Changing a minibinder step by step against an Acinetobacter protein

The starting design is a 92-residue minibinder that sets its first and third helices against a patch of the target made largely of strands. The target is a polymorphic toxin type 47 domain-containing protein from Acinetobacter, or possibly one domain of it. Every complex here is modeled, so structures and binding outcomes alike are predictions, not measurements.

Target sequence: MSAITGVKAKQISGNASKNEITQNGYSFKKGIDLDLRGKNYSNKDALNIAFEKTGVPKNEFTVTKWAVDQNGKSFPAEYRVLSGSNRGAEVSVDLGHTSNGTPGAPHVGWQTPGKKNTVGHIFLDNVNVNRSKSKD

Starting design: SLEDLLERGFFYVSMAVYNALVLKGDKKKALKLAKEKTIEFVKKKGMSKKEIKKLVKYMKKKMKSDFGEDFSEEDLKELNKALDEAEKELLQ

Backbone model:
């Protein structure tokens, strides 16, 4: 039994990864978005960063959507602040989109509360689940 | 189907438990919710004694398999106890 340890080291980072983020016309938001692809960050690491980026204590959030991976394992896919002064803050897990103006790469998304919110993305090599496939 | 019913019960109970335990850090509330939400779901769906036993067994297995990284082994043992208490009350 042998591990294939060199496969990820052969991956061309940077240019190919950039194209996946921008392939639908999305512009990377310098200072707001964070590209963690090729750096072996977990979904949990990205979620922790996303909560910090919202500026809202994690304990104000509620999991509002779950999704199930290919093996039937459940993961939170969307967290929202449902009440109080920070209502509308959100953290989410998305595989990336095909719509015009949306990022095409897997990411954890975050947004601050209120109408004049900031929306950001933390890009990853992969995510465990996709919010659009959520179960109630 | 029975599988669908058990899965719906798991999500109903585990969403409440996860929110209380992982997000709020409130173990006492999480344990209370594990019992209360199980009883509520069973009564709302009119589940038979056989189905109640299957639900509790299913939820114990799924909480460990799905949330073992989020719940400590101690927390899982206490949650299992709360689910057993719910089962015992429902089967009286």

On the binder's first helix, F11 rests on target K135, M15 on target W66, and Y18 on target V63, W66 and P76. Binder N19 hydrogen bonds to the backbone of target V63, L23 lies against target K58, T62 and Y79, and K24 bonds to the target backbone at N59 and F61. From the third helix, K62 bonds to the backbone of target G72, D66 bonds to target S74, and F67 touches target W66. Each step is compared with the best design so far, called the baseline.

If the binder is given L to A at position 23, it is expected to bind the target far worse. Leucine spans target K58, T62 and Y79, whereas the alanine variant finds no reliable placement. A methyl group is probably too small to cover their nonpolar surfaces.

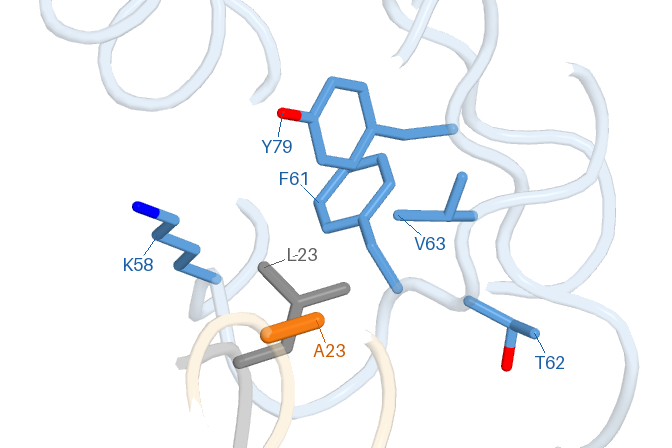
L to A at position 23, with the old side chain gray, the new one orange, and target residues including K58, T62 and Y79 blue. Dashes in these pictures mark polar contacts in a single prediction; only those that persist from model to model count as bonds in the text.

The next step pairs N to E at position 19 with I to L at position 39, and predicted binding holds. Glutamate still touches target T62 but gives up asparagine's packing and backbone hydrogen bond with target V63, which suggests that bond is dispensable. Position 39, on the second helix, has no lasting target contact either way. Neither change is kept.

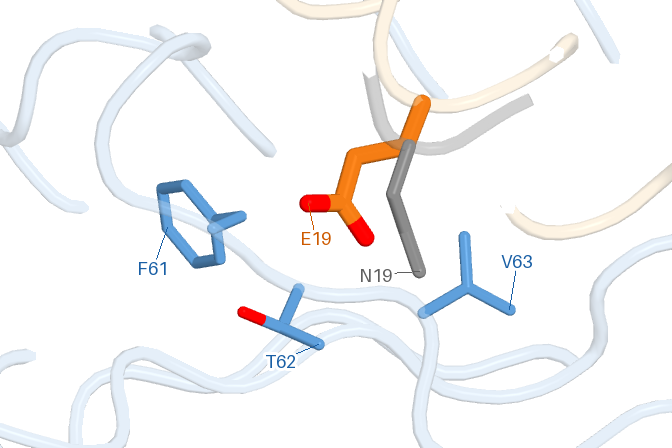
N to E at position 19, beside target F61, T62 and V63.

F to D at position 11 is predicted to leave binding about unchanged. Aspartate keeps the contact with target K135 and adds a salt bridge to it, while binder D70 forms another with target K44. Exposed charge pairs compete with water and often yield little, which may apply here. The baseline stays.

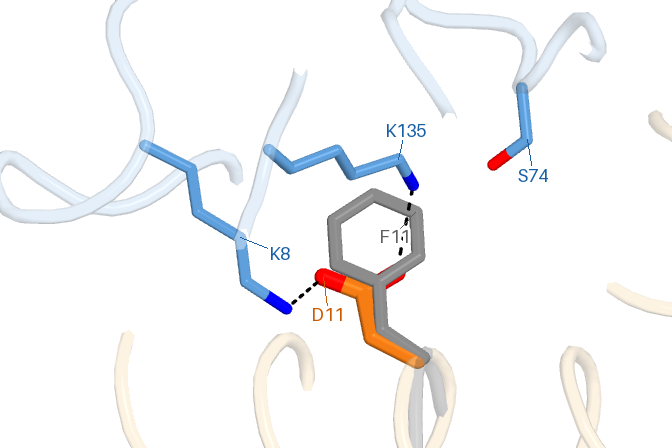
F to D at position 11 near target K8, S74 and K135, with the old binder laid onto the new pose.

Given M to V at position 15 and F to V at position 67, the binder is expected to bind no differently. Both original residues lean on target W66, and so do both valines. This tryptophan seems to accept smaller nonpolar partners, but the pair is not carried forward.

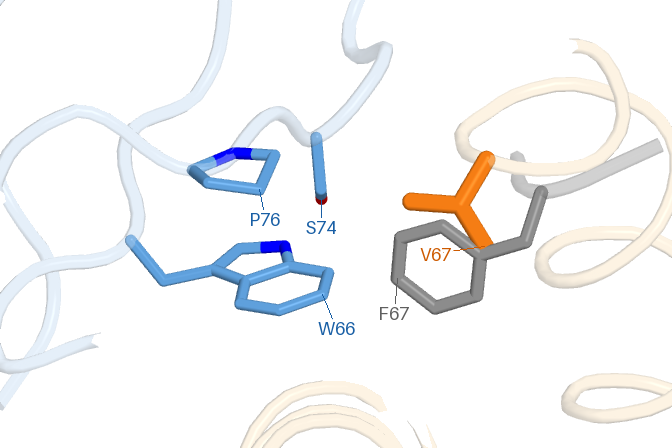
F to V at position 67, beside target W66, S74 and P76.

With F to Q at position 11 and L to G at position 23, predicted binding worsens sharply. No dependable arrangement replaces the old contacts with target K135, K58, T62 and Y79. Glycine removes the leucine side chain and tends to loosen helices, making it the likelier cause given the alanine result, though glutamine may contribute.

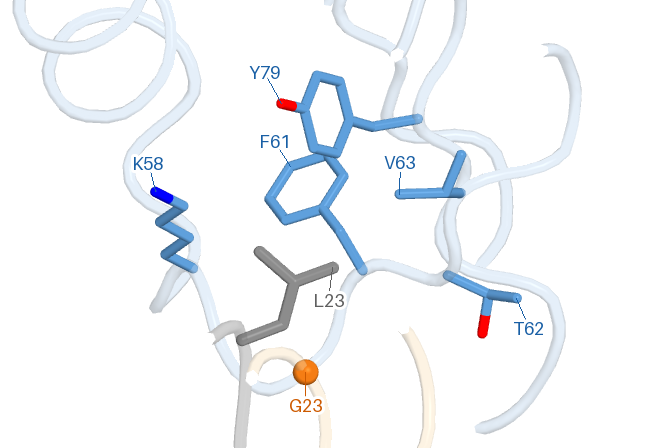
L to G at position 23, facing target K58, T62 and Y79.

Together, M to L at position 15 and K to D at position 24 are predicted to weaken binding greatly. The binder's placement becomes uncertain. Leucine still offers target W66 a nonpolar partner, but the short, negative aspartate side chain cannot donate hydrogen bonds to the target backbone at N59 and F61 as lysine can. That is a plausible cause, although it is not tested alone.

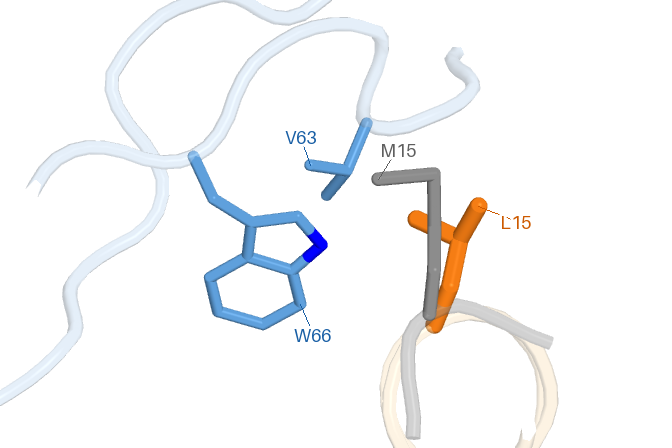
M to L at position 15, beside target V63 and W66.

If the binder takes N to Y at position 19 and L to V at position 23, it is expected to bind much more weakly. No convincing complex forms in the model. Tyrosine may crowd target T62 and V63, where asparagine fits, and valine may fall short of target K58 and Y79.

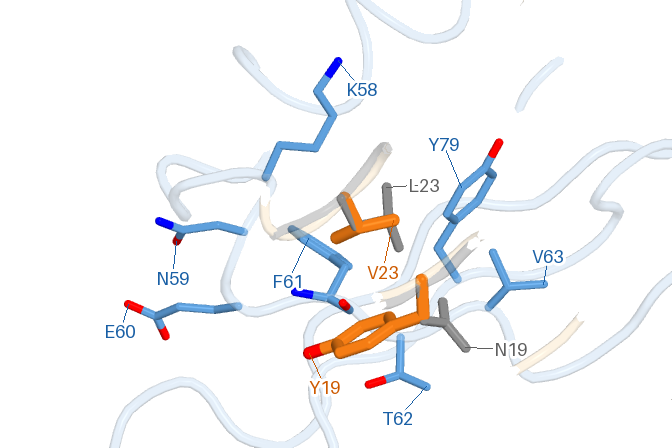
N to Y at position 19 and L to V at position 23, laid onto the earlier pose near target K58, T62, V63 and Y79.

Next come M to K at position 15 and L to G at position 23, and predicted binding falls steeply. Again the binder has no settled position. Lysine brings a charge where methionine meets target W66, but losing the leucine could be enough by itself, so this step says little about position 15.

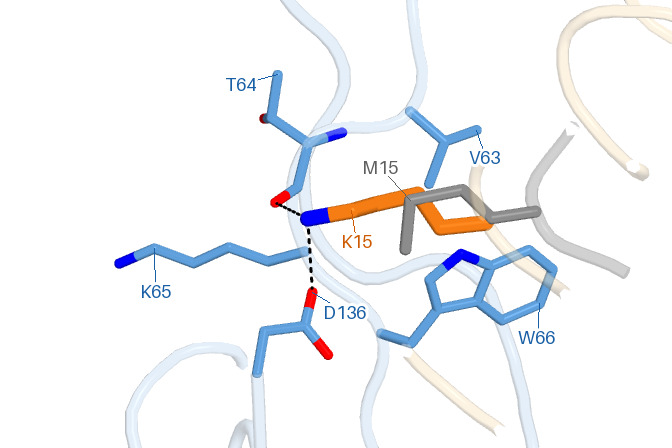
M to K at position 15, near target V63, W66 and D136.

M to H at position 15 with E to Q at position 51 is predicted to strengthen binding. Histidine keeps methionine's packing on target W66, and its polar ring adds hydrogen bonds to target W66 and S74. Binder F67 now touches target S74, while D66 keeps only its backbone bond to that serine and F11 leaves target K135. Position 51, on the third helix, stays off the interface, so histidine is the likelier contributor, though it is not isolated. Both changes enter the baseline.

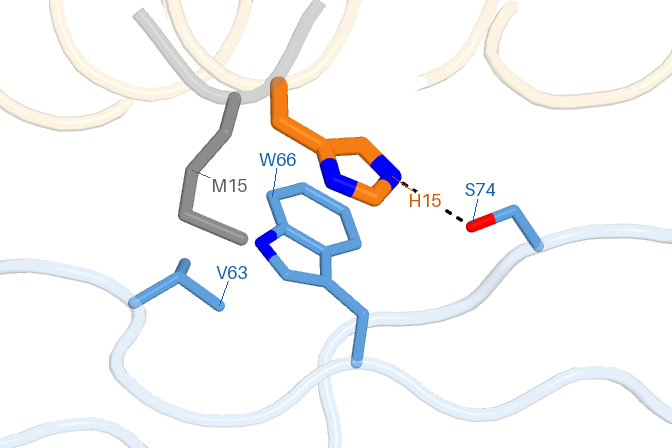
M to H at position 15, beside target V63, W66 and S74.

If this baseline receives K to F at position 24 and D to L at position 66, it is predicted to bind far worse. The original residues hydrogen bond to the target backbone, lysine at N59 and F61 and aspartate at S74. Neither nonpolar side chain can do so, which may be why the variant cannot be placed reliably.

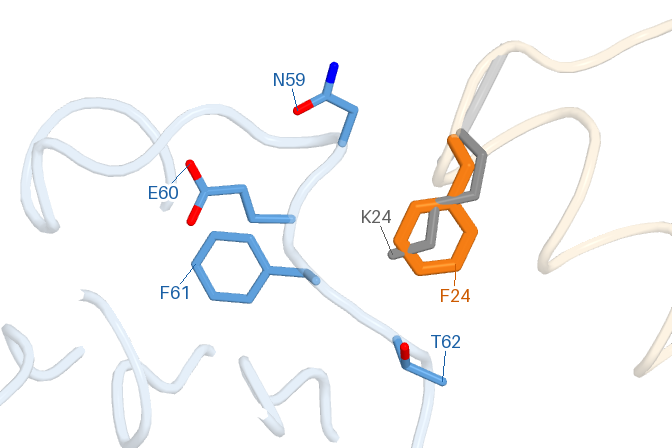
K to F at position 24, laid onto the earlier pose near target N59, E60 and F61.

For H to Y at position 15 and F to Y at position 67, the prediction is a large loss of binding. Both tyrosines touch target W66, but histidine's hydrogen bonds vanish, as does the contact between position 67 and target S74. Gains elsewhere, including a salt bridge from binder E7 to target K135, apparently do not compensate.

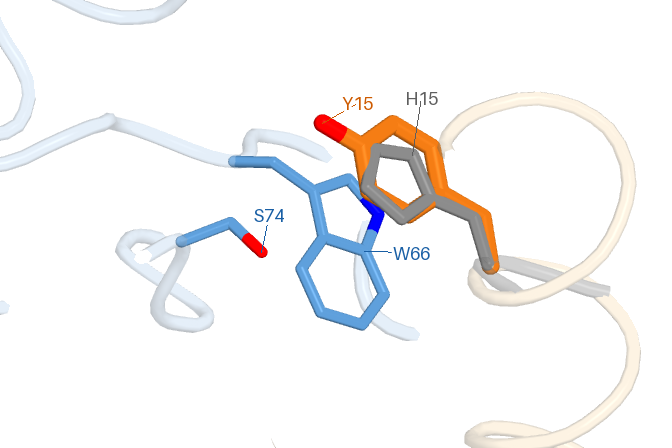
H to Y at position 15, beside target W66 and S74.

K to E at position 62 with E to Y at position 69 is computed to weaken binding greatly. In the baseline, binder K62 bonds to the backbone of target G72, and the backbone of binder E69 bonds to target K44. The variant has no trustworthy placement. Glutamate probably cannot replace lysine as a donor, though tyrosine's bulk may also interfere.

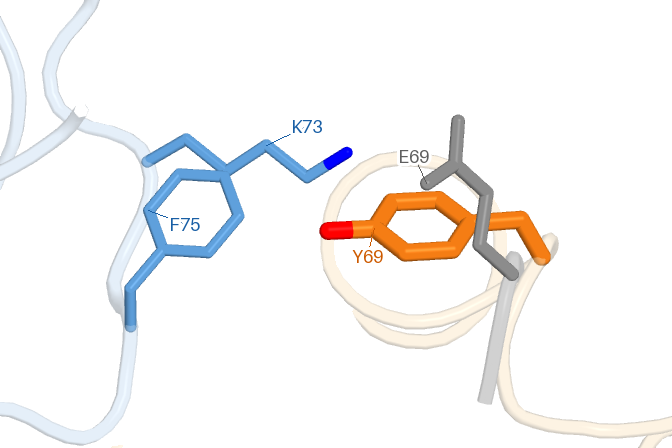
E to Y at position 69, near target K73 and F75.

If the binder is given N to E at position 19 and A to E at position 20, it is predicted to bind better. E19 touches target V63 but loses asparagine's backbone bond there and its contact with target T62. Position 20 makes no lasting contact before or after. The gains appear nearby: binder Y18 hydrogen bonds to target Y79, the backbones of binder L23 and target N59 bond together, and binder K24 packs against N59, although F67 leaves target S74. The helix may be seated a little differently, and neither glutamate can take sole credit. Both join the baseline.

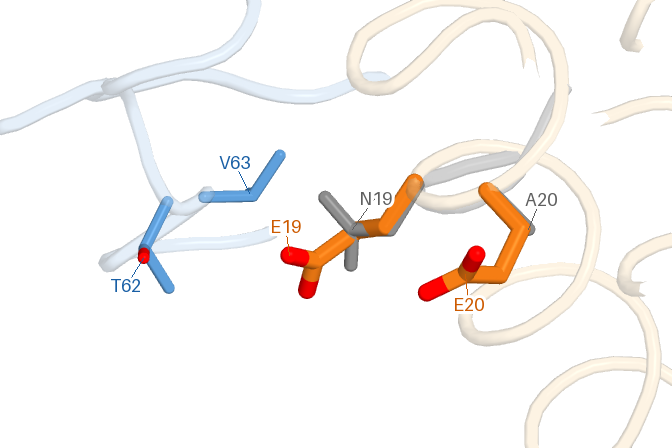
N to E at position 19 and A to E at position 20 near target T62 and V63, with the old binder laid onto the new pose.

The following step combines H to F at position 15 with E to W at position 19, and predicted binding worsens severely. The model finds no clear fit. Phenylalanine cannot reproduce histidine's hydrogen bond to target S74, and tryptophan may be too large for the space beside target V63.

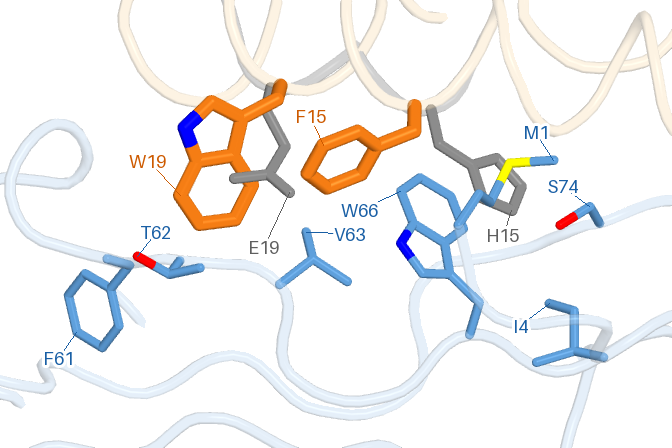
H to F at position 15 and E to W at position 19, laid onto the earlier pose near target T62, V63, W66 and S74.

E to K at position 40 is predicted to leave binding much as it is. Neither residue holds a contact with the target from this site on the second helix, which probably explains why reversing the charge matters so little. Binder H15 regains a hydrogen bond to target W66 that the current baseline lacks, but the change is not kept.

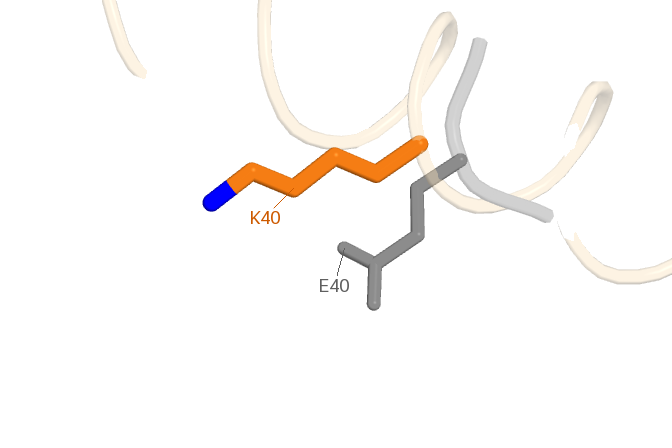
E to K at position 40, with no target residue close enough to draw.

If the present baseline is given F to D at position 11, it is expected to bind better. Phenylalanine now lies on target V68 and S74, whereas aspartate only grazes S74. Binder H15 switches its hydrogen bond from target S74 to W66, binder D66 gains one to S74, and binder D70 meets target K44 as E69 lets go. Removing the ring may let these neighbors settle. The change is kept, and its earlier neutral result suggests that its value depends on the surrounding design.

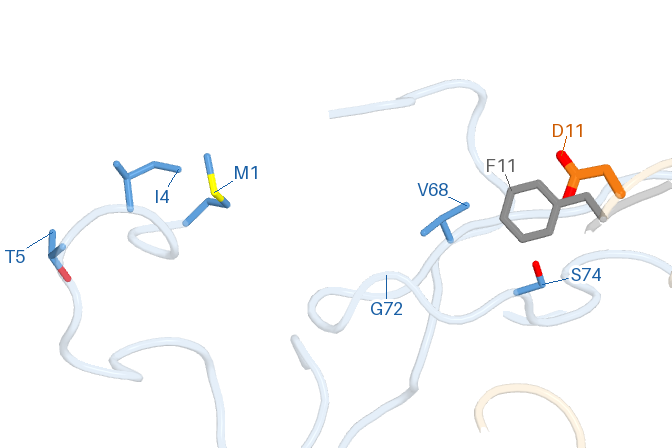
F to D at position 11, near target V68, G72 and S74.

With H to W at position 15, predicted binding worsens. Tryptophan still lies against target W66 and also reaches target K135, but the hydrogen bond to W66 is lost, along with the packing of binder D70 on target K44. The larger ring seems a poor trade for histidine's polar fit.

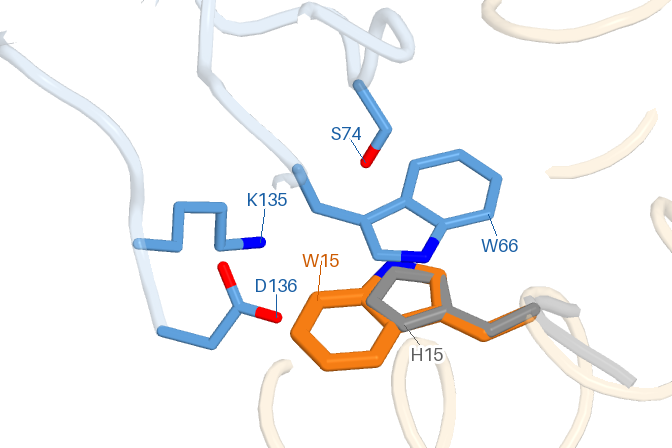
H to W at position 15, near target W66, S74 and K135.

K to Y at position 24 with D to H at position 66 is predicted to weaken binding greatly. Tyrosine still touches target N59, but the backbone bond moves to target F61. Histidine adds contact with target F75 and keeps the bond to the backbone of target S74, losing the one to its side chain. Binder K62 leaves target G72 and sits near the like charge of target K73, while target W66 loses its bond with H15 and its packing with F67. These losses may outweigh new bonds from H15 to target S74 and from E19 to target V63. The baseline stays.

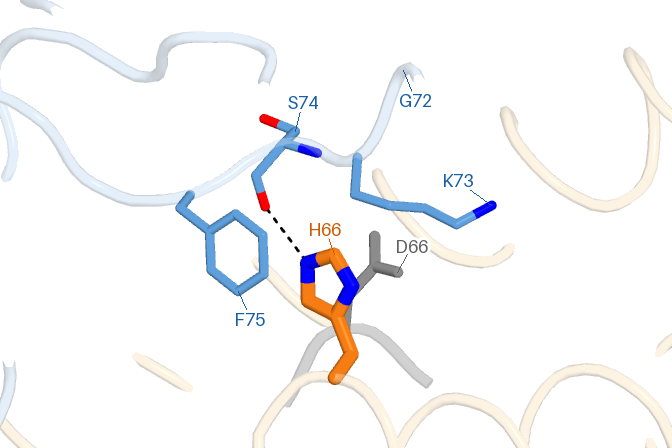
D to H at position 66, beside target G72, K73, S74 and F75.

The best design overall carries F to D at position 11, M to H at 15, N to E at 19, A to E at 20 and E to Q at 51. Its interface is modeled with confidence, and it is predicted to bind far better than the start.

Final design: SLEDLLERGFDYVSHAVYEELVLKGDKKKALKLAKEKTIEFVKKKGMSKKQIKKLVKYMKKKMKSDFGEDFSEEDLKELNKALDEAEKELLQ

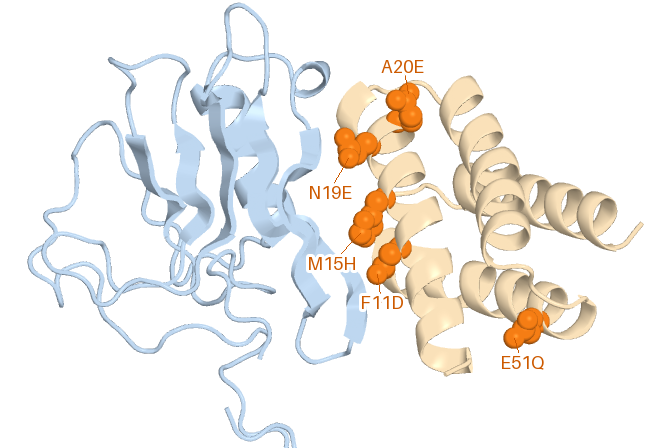
The whole final complex, with the target pale blue, the binder pale orange, and side chains that differ from the start as orange spheres.

The predictions favor a binder that combines nonpolar packing with hydrogen bonds to this target's backbone. The clearest preference is for leucine at position 23, against target K58 and Y79. Around target W66, they favor histidine at 15, which both packs and hydrogen bonds, alongside a nonpolar residue at 67 and the tyrosine at 18, which is never varied. Lysines at 24 and 62 and aspartate at 66 bond to target N59, G72 and S74 and appear worth keeping, though each is changed only as part of a pair. Binder D70 adds a salt bridge to target K44. Aspartate at 11 and the glutamate pair at 19 and 20 are favored in the designs where they are adopted, apparently through their neighbors' contacts.

The predictions argue against shrinking position 23 or putting a ring larger than histidine's at 15. With less certainty, since the changes come in pairs, they also disfavor bulky aromatics at 19, reversed charges at 24 or 62, and nonpolar or ring-bearing replacements at 24 and 66.